# An antibody Fv against a polyketide cyclase

How does an antibody grip a surface where oily side chains sit among charges, amides and bare backbone? That was the problem posed by this site on a polyketide cyclase from the Bacteroidota/Chlorobiota group. Covering hydrocarbon is generally favorable, but a polar group stripped of water needs a new partner.

The target sequence: MWTTEVSRKTTATKEQIWKLWADVPNWNVWDAEVETSELFGQFQTGTKGILKPAGGPKTKFEMTECTKFKSFTDRSFLPLCKMDFIHTMTETKDGLEITHKVVMTGFMTFLFSKIIGSKIKSGLPIAVEKLIKIAEKN

The starting Fv: VH: EVQLVQSGAEVKKPGSSVKVSCKASGYTSTEAYIHWVRQAPGQGLEWIGEIFFDTDGTKYNQKFKDRATLTVDKSTSTAYMELSSLRSEDTAVYYCARREFDDGSDIKYVWGQGTLVTVSS VL: DIQMTQSPSSVSASVGDRVTITCKASQSIFNNLAWYQQKPGKSPKLLIYKASNLQSGVPSRFSDSGSGTDFTLTISSLQPEDFATYFCQQHFLGTYTFGGGTKVEIK

This is the structural model for those sequences.
Amino acid sequence: MWTTEVSRKTTATKEQIWKLWADVPNWNVWDAEVETSELFGQFQTGTKGILKPAGGPKTKFEMTECTKFKSFTDRSFLPLCKMDFIHTMTETKDGLEITHKVVMTGFMTFLFSKIIGSKIKSGLPIAVEKLIKIAEKN
Amino acid sequence: EVQLVQSGAEVKKPGSSVKVSCKASGYTSTEAYIHWVRQAPGQGLEWIGEIFFDTDGTKYNQKFKDRATLTVDKSTSTAYMELSSLRSEDTAVYYCARREFDDGSDIKYVWGQGTLVTVSS
Amino acid sequence: DIQMTQSPSSVSASVGDRVTITCKASQSIFNNLAWYQQKPGKSPKLLIYKASNLQSGVPSRFSDSGSGTDFTLTISSLQPEDFATYFCQQHFLGTYTFGGGTKVEIK
Repeated sequence: MWTTEVSRKTTATKEQIWKLWADVPNWNVWDAEVETSELFGQFQTGTKGILKPAGGPKTKFEMTECTKFKSFTDRSFLPLCKMDFIHTMTETKDGLEITHKVVMTGFMTFLFSKIIGSKIKSGLPIAVEKLIKIAEKN
Repeated sequence: EVQLVQSGAEVKKPGSSVKVSCKASGYTSTEAYIHWVRQAPGQGLEWIGEIFFDTDGTKYNQKFKDRATLTVDKSTSTAYMELSSLRSEDTAVYYCARREFDDGSDIKYVWGQGTLVTVSS
Repeated sequence: DIQMTQSPSSVSASVGDRVTITCKASQSIFNNLAWYQQKPGKSPKLLIYKASNLQSGVPSRFSDSGSGTDFTLTISSLQPEDFATYFCQQHFLGTYTFGGGTKVEIK
């Protein structure tokens, strides 16, 4: 198992963040590692989509979990490895806390974490910070 | 090729409701959004809302949230828009538009022919 | 709500003229802008989506420039079939807003 995560607090409301998360065609507005993305249905558990990462091939994904105003997870597959992109929001006394987490599991996790893990780890905080910045202005 | 055929023109009194239908023909899938847009005479376009055909999930323009109801009937490939508490300013041509999915290569819309709704006393 | 301000409201032009139409968003919509053409009695026709992508089958004389808040539709050499009303439309944060329209008329 390989994992990395980022948490940031925001003055944005859960509705402001959720609007950006649920707007799958516009994920590239706040996540520079996404070139294009499309969801083939409503933003809910079970819906499938396609994503083209920056510098990579189009990859199919599935929403494995979606709880409105709480969390969602999209799952992509690599050879003998799966990647879960887990997104959560938690209300605290000091505002809303946003967490983006990536989990790799499977037999080839060690290899893929070495190939792409550094790019994910460096890009994750940039994406969360940009997401928050846009949400606070809208 | 998908075509959208809307129900015929209607004349309504203030305070009543109207229900406009939008039937898809040809090859169709339930993985599509149906948008509803209206155009008052000589005016611009105004988005009313959208419905995802497969799950009945809806989103509304806040202006219409309390008066508009979007529904679908999957067995007939038909979407419906109902607008209640009609006023004279609701006189418009009402359009449905279907956003078709493909493998994420293009964004394509197919539009219905429009339905004139006239609200007069 | 994201408001779209479109100008001018009308343009008188001759065949062969270069026509420009502007659209201004009340906040950044990044590249989430579309342009539509509508002829009298007809439903709208998509010309350009995501600010820079020409829809399949639309002539190359149609182009867009801009991003963020300020967008411009250009018709490089106006043709007889281009006399119509043009609308911009934003699609950001799950909402849709149209500009007020620009009528392109024969001079």

All structures and binding outcomes here were predicted from computer-built interfaces, not measured. The prefixes H: and L: mark the antibody's heavy and light chains, target residues carry no prefix, and numbering is sequential along each chain.

In the starting model, H:Phe52 and H:Phe101 rested against Phe40 in a target loop, and H:Arg99 formed a salt bridge with Glu38. The light chain met helical residues through L:Phe30 and L:Leu93 and hydrogen-bonded to Asn26. Each step edited the current lead, the best design up to that point.

## Around Gly41 and Asn26

Step 1 put glutamate in place of H:Thr55, tyrosine in place of H:Gly57 and glutamine in place of L:His91. In CDR-H2, the threonine had no steady partner and the glycine grazed Gln42; in CDR-L3, the histidine brushed Asn26. The modelled interface deteriorated. H:Tyr57 lay against Gly41 and Gln42, but H:Glu55 only skimmed Phe40, L:Gln91 found no partner and L:Leu93 lost Lys19. The added packing apparently did not cover the costs.

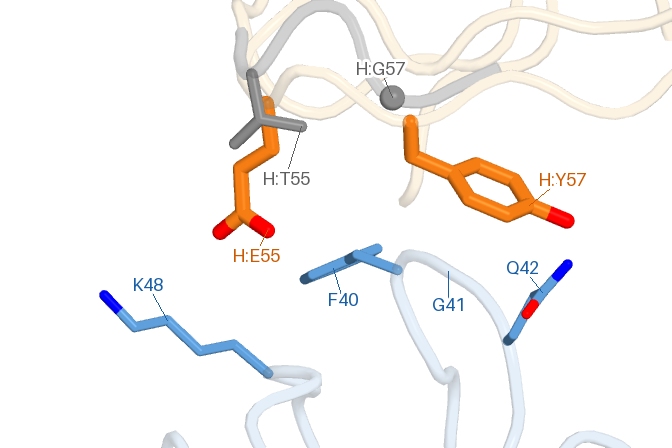
Glutamate in place of H:Thr55 and tyrosine in place of H:Gly57 near Phe40, Gly41 and Gln42, with the old binder overlaid on the new pose, old side chains gray, new ones orange and target residues blue. The close-ups each come from a single predicted structure, whose polar contacts are dashed; the discussion ignores those that don't recur across predictions.

Step 2 tried glutamine in place of H:Tyr33, tryptophan in place of L:Phe30 and serine in place of L:Lys50. The tyrosine, in CDR-H1, had grazed Gly41, the phenylalanine had covered Val29 and Ile134, and the lysine had hydrogen-bonded to Asn26. The modelled interface deteriorated sharply, leaving no reliable pose from which to assign blame.

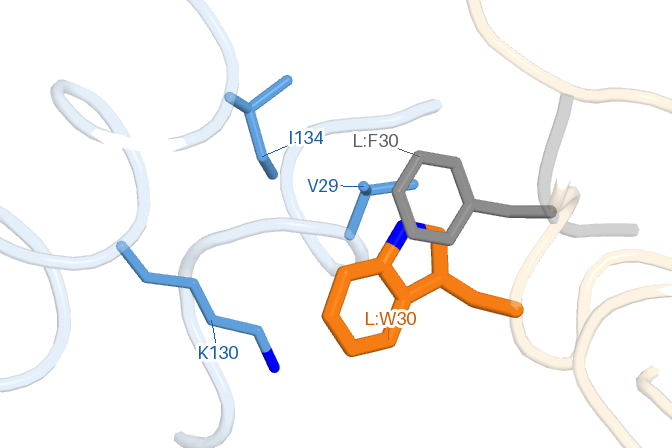
Tryptophan in place of L:Phe30, with Val29, Lys130 and Ile134.

Step 3 paired glutamine in place of H:Tyr33 with leucine in place of H:Gly57, replacing light touches on Gly41 and Gln42. Again the deterioration was large, and the antibody could not be placed with confidence. The lost ring was a shared suspect, though leucine might also have crowded a space suited to glycine.

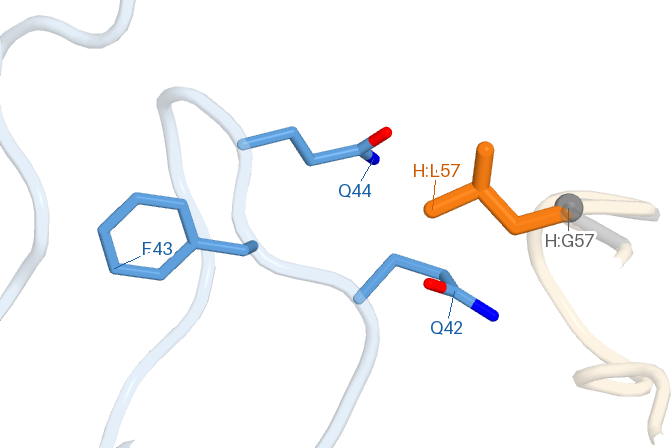
Leucine in place of H:Gly57 near Gln42, Phe43 and Gln44, overlaid on the earlier pose.

Step 4 brought alanine in place of H:Tyr33, beside Gly41, and arginine in place of H:Phe52, which had lain against Phe40 and Gly41. The modelled interface deteriorated severely, and its geometry became uncertain. Removing both rings plausibly took away the surface on which this target loop rested.

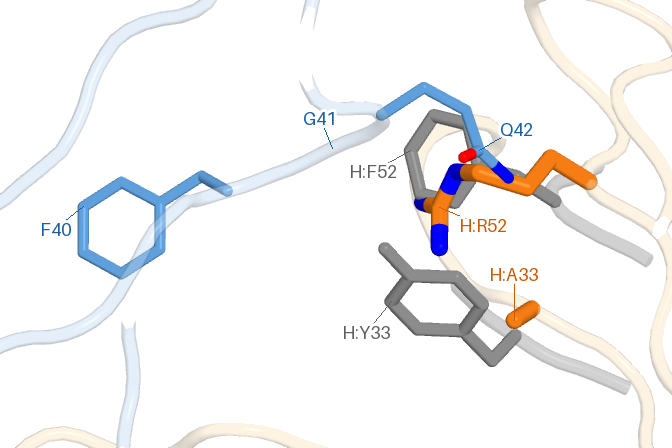
Arginine in place of H:Phe52 and alanine in place of H:Tyr33 near Phe40, Gly41 and Gln42, overlaid on the earlier pose.

## CDR-H3 and its neighbors

Step 5 combined glutamate in place of H:Phe52, isoleucine in place of H:Asp103 and leucine in place of L:Asn32. The originals had, respectively, covered Phe40 and Gly41, brushed Lys58 and hydrogen-bonded to Asn26. A steep deterioration followed, with no trustworthy pose. A charge facing a ring, or a hydrocarbon facing an amide, could have been responsible.

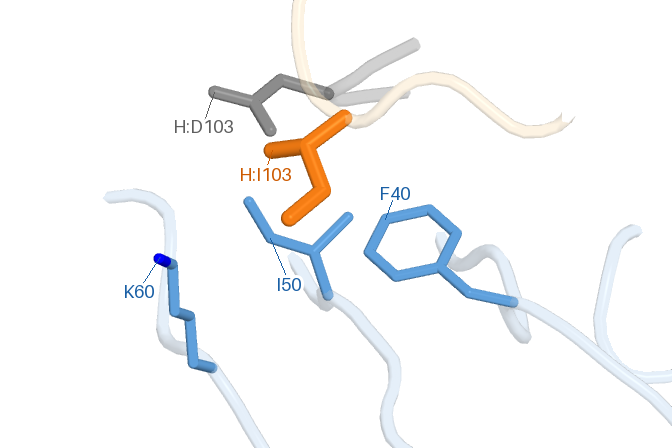
Isoleucine in place of H:Asp103 near Phe40, Ile50 and Lys60, overlaid on the earlier pose.

Step 6 put leucine in place of H:Asp102 and lysine in place of H:Asp106, both CDR-H3 residues without steady target contact. The modelled interface improved, and this variant replaced the starting design as the current lead. Neither new side chain engaged the target, although H:Tyr33 now settled against Gly41. The loop's altered charge may have mattered, but direct contacts did not explain the gain.

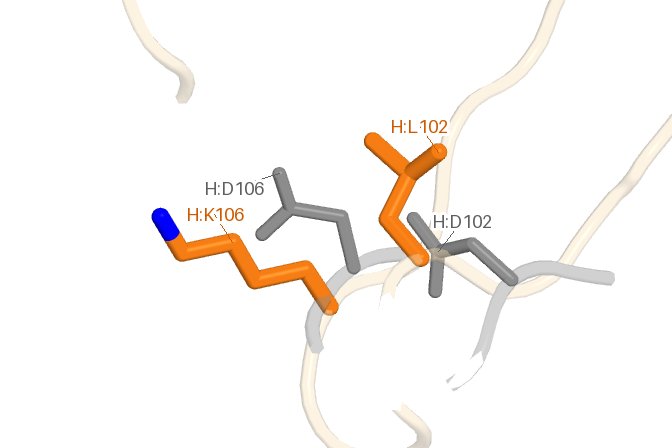
Leucine in place of H:Asp102 and lysine in place of H:Asp106, with no target residue near enough to draw.

Step 7 introduced leucine in place of H:Phe101, tyrosine in place of L:Phe30 and serine in place of L:His91. The heavy-chain ring had pressed on Glu38 and Phe40, the light-chain phenylalanine on Val29 and Ile134, and the histidine had grazed Asn26. The modelled interface deteriorated. Leucine and tyrosine kept those partners, and serine made a backbone hydrogen bond with Asn26. The cost may have lain elsewhere: H:Tyr33 lost its hold on Gly41, and H:Gly57 its backbone hydrogen bond with Gln42.

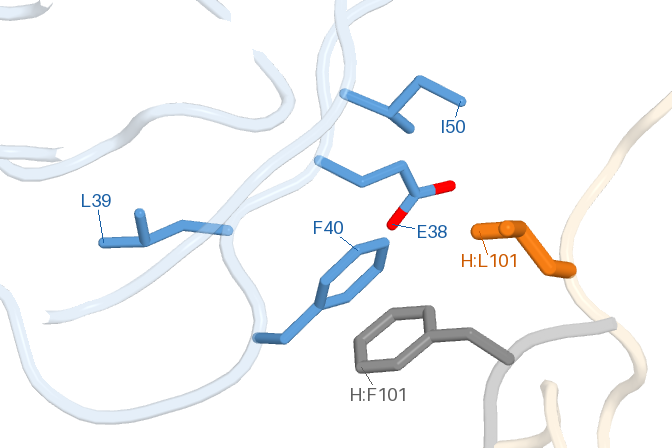
Leucine in place of H:Phe101, with Glu38, Leu39, Phe40 and Ile50.

## The heavy-chain loops facing Phe40

Step 8 used proline in place of H:Phe53, asparagine in place of H:Thr55 and serine in place of L:His91. The phenylalanine had no steady partner, the threonine had skimmed Gln42 and Gln44, and the histidine Asn26. Here the modelled interface deteriorated. The new residues made glancing contacts at most, and H:Tyr33 traded packing against Gly41 for a hydrogen bond to the Leu39 backbone. Proline may have reshaped CDR-H2, though it was not tested alone.

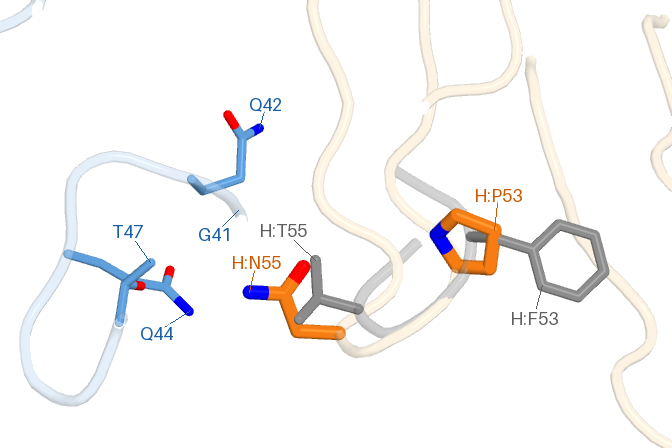
Asparagine in place of H:Thr55 and proline in place of H:Phe53, with Gly41, Gln42, Gln44 and Thr47.

Step 9 put glutamine in place of H:Tyr33, asparagine in place of L:Gln27 and phenylalanine in place of L:Asn32. The originals had hydrogen-bonded to the Gly41 backbone, Asn138 and Asn26, respectively. The modelled interface deteriorated greatly, and no dependable pose emerged. Every design lacking a ring at H:33 had ended this way, though always with other edits aboard.

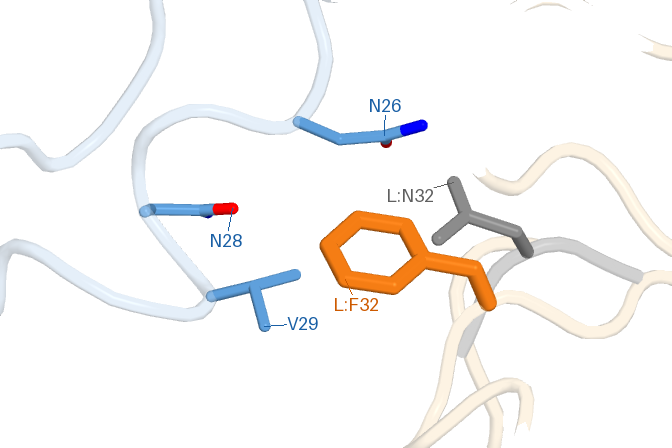
Phenylalanine in place of L:Asn32, with Asn26, Asn28 and Val29.

Step 10 brought phenylalanine in place of H:Ser29, phenylalanine in place of H:Tyr33 and leucine in place of H:Phe101. The serine had no steady partner, the tyrosine had held Gly41 by packing and a hydrogen bond, and the phenylalanine had covered Glu38 and Phe40. The modelled interface improved greatly, and all three edits entered the current lead.

The pose shifted. H:Phe33 and H:Leu101 both met Phe40, while H:Phe29 stayed unengaged. H:Thr55 hydrogen-bonded to the Phe40 backbone, H:Thr58 gained a backbone hydrogen bond with Gln42, and H:Leu102 reached Thr36. Meanwhile H:Phe52 let go of Gly41, H:Gly57 of Gln42 and L:Lys50 of Asn26. Removing the tyrosine hydroxyl may have freed the ring to settle against Phe40, but this step could not divide the credit.

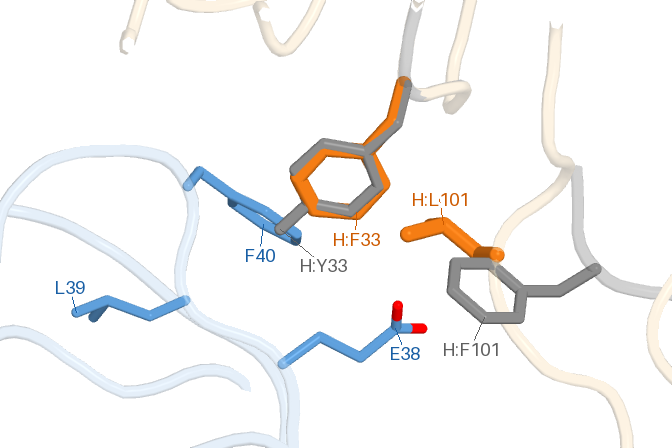
Phenylalanine in place of H:Tyr33 and leucine in place of H:Phe101 near Glu38, Leu39 and Phe40, with the old binder overlaid on the new pose.

## The Val29 and Ile134 patch, and the heavy chain beyond

Step 11 paired lysine in place of H:Glu100, which had no steady target contact, with tyrosine in place of L:Phe30, the CDR-L1 ring on Val29 and Ile134. The modelled interface deteriorated sharply. Tyrosine kept both partners and lysine found none, but H:Thr55 lost its bond to Phe40. Reversing a charge within CDR-H3 might have disturbed the heavy chain's fit indirectly.

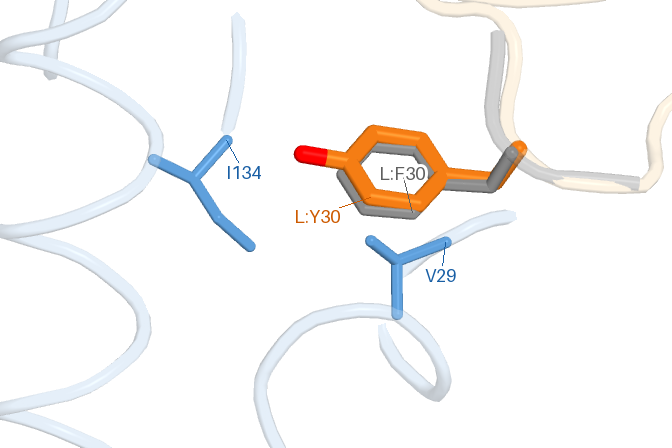
Tyrosine in place of L:Phe30, with Val29 and Ile134.

Step 12 combined asparagine in place of H:Thr55, glycine in place of H:Ser105 and tyrosine in place of L:Phe30. The threonine had bonded to the Phe40 backbone, the serine had no steady partner, and the ring had covered Val29 and Ile134. Once more the deterioration was large. Tyrosine held its patch, but H:Asn55 merely brushed the stretch around Gln42, H:Thr58 lost its bond there, and H:Leu102 lost Thr36 and a backbone hydrogen bond with Glu38. The shifted arrangement seemed partly undone.

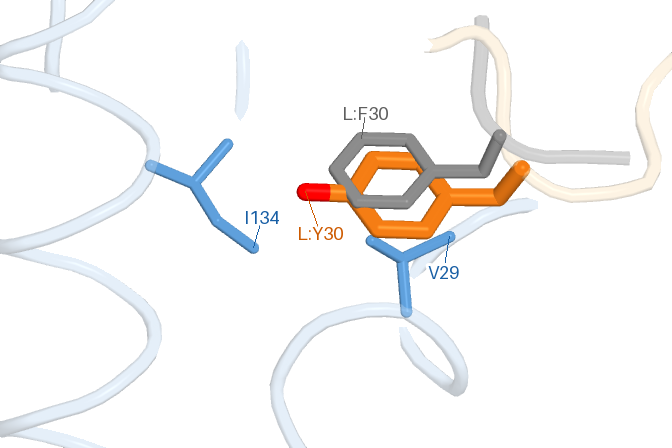
Val29 and Ile134 beside tyrosine in place of L:Phe30.

Step 13 again put tyrosine in place of L:Phe30, over the same patch, with valine in place of L:Ala51, an unengaged CDR-L2 residue. The modelled interface was essentially unchanged, and the current lead stayed. Tyrosine kept the packing and valine gained no partner. The extra hydroxyl appeared tolerable here, which pointed toward the heavy-chain edits in steps 11 and 12.

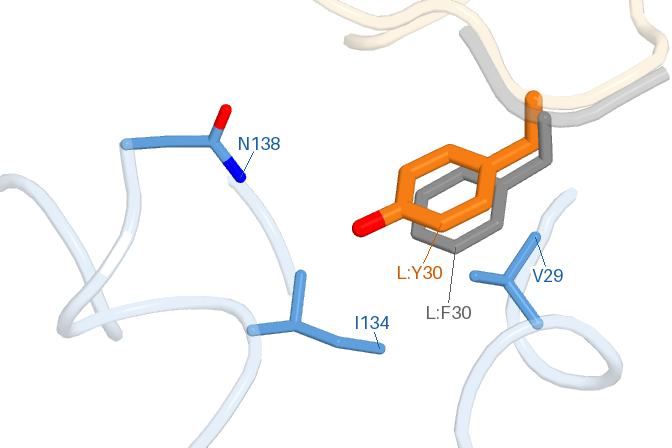
Tyrosine in place of L:Phe30, with Val29, Ile134 and Asn138.

Step 14 put tyrosine in place of both H:Phe33, which had rested on Phe40, and L:Phe30, which had covered Val29 and Ile134. The modelled interface deteriorated severely. L:Tyr30 kept its partners, while H:Tyr33 hydrogen-bonded to the Leu39 and Gly41 backbones and H:Leu102 lost Thr36 and Glu38. Given step 13, the hydroxyl at H:33 was the likely cause: its hydrogen bonds seemingly came at the expense of a better overall fit.

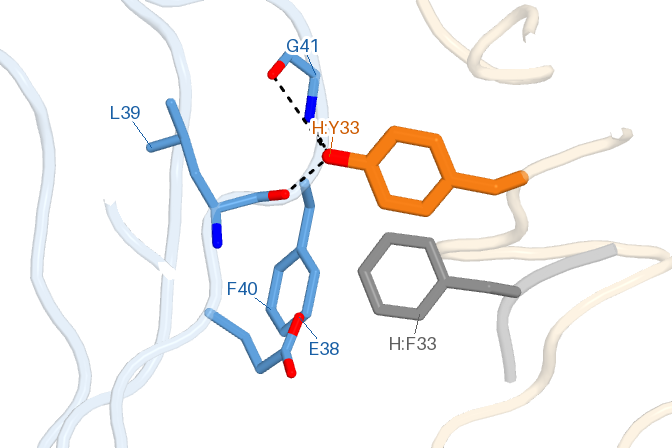
Tyrosine in place of H:Phe33, with Glu38, Leu39, Phe40 and Gly41.

## The whole interface

The best design came from step 10, with a confidently modelled interface much improved over the start. It carried H:Phe29, H:Phe33, H:Leu101, H:Leu102 and H:Lys106.

Its sequence: VH: EVQLVQSGAEVKKPGSSVKVSCKASGYTFTEAFIHWVRQAPGQGLEWIGEIFFDTDGTKYNQKFKDRATLTVDKSTSTAYMELSSLRSEDTAVYYCARRELLDGSKIKYVWGQGTLVTVSS VL: DIQMTQSPSSVSASVGDRVTITCKASQSIFNNLAWYQQKPGKSPKLLIYKASNLQSGVPSRFSDSGSGTDFTLTISSLQPEDFATYFCQQHFLGTYTFGGGTKVEIK

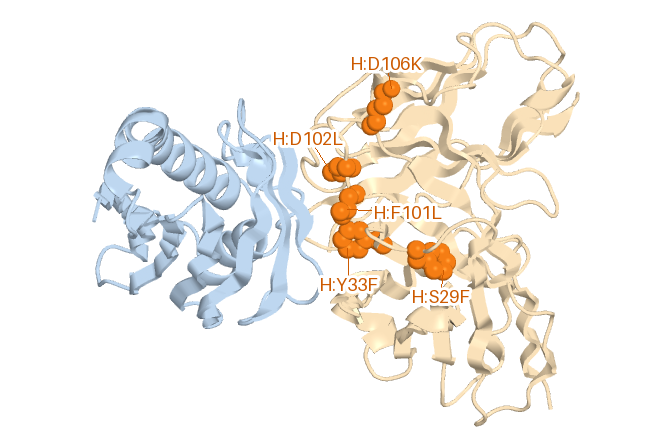
The final complex, with the target pale blue, the binder pale orange and side chains that differ from the start as orange spheres.

The predictions favored a hydrophobic cradle for Phe40, built from H:Phe33, H:Phe52 and H:Leu101. Around it, H:Thr55 and H:Thr58 supplied hydrogen bonds, H:Arg99 paired with Glu38, and H:Leu102 lay along Thr36 and Glu38. On the light chain, they favored phenylalanine or tyrosine at L:30 over Val29 and Ile134, polar L:Asn32 and L:His91 beside Asn26, and hydrophobic L:Phe92 and L:Leu93 against the helices.

They disfavored designs that removed the rings at H:33 or H:52, restored the hydroxyl at H:33, replaced H:Thr55, made L:32 hydrophobic or reversed the charge of H:Glu100, though each warning came from combined edits. The clearest predicted preference was for a plain aromatic ring at H:33 against Phe40, with polar partners kept around the rim.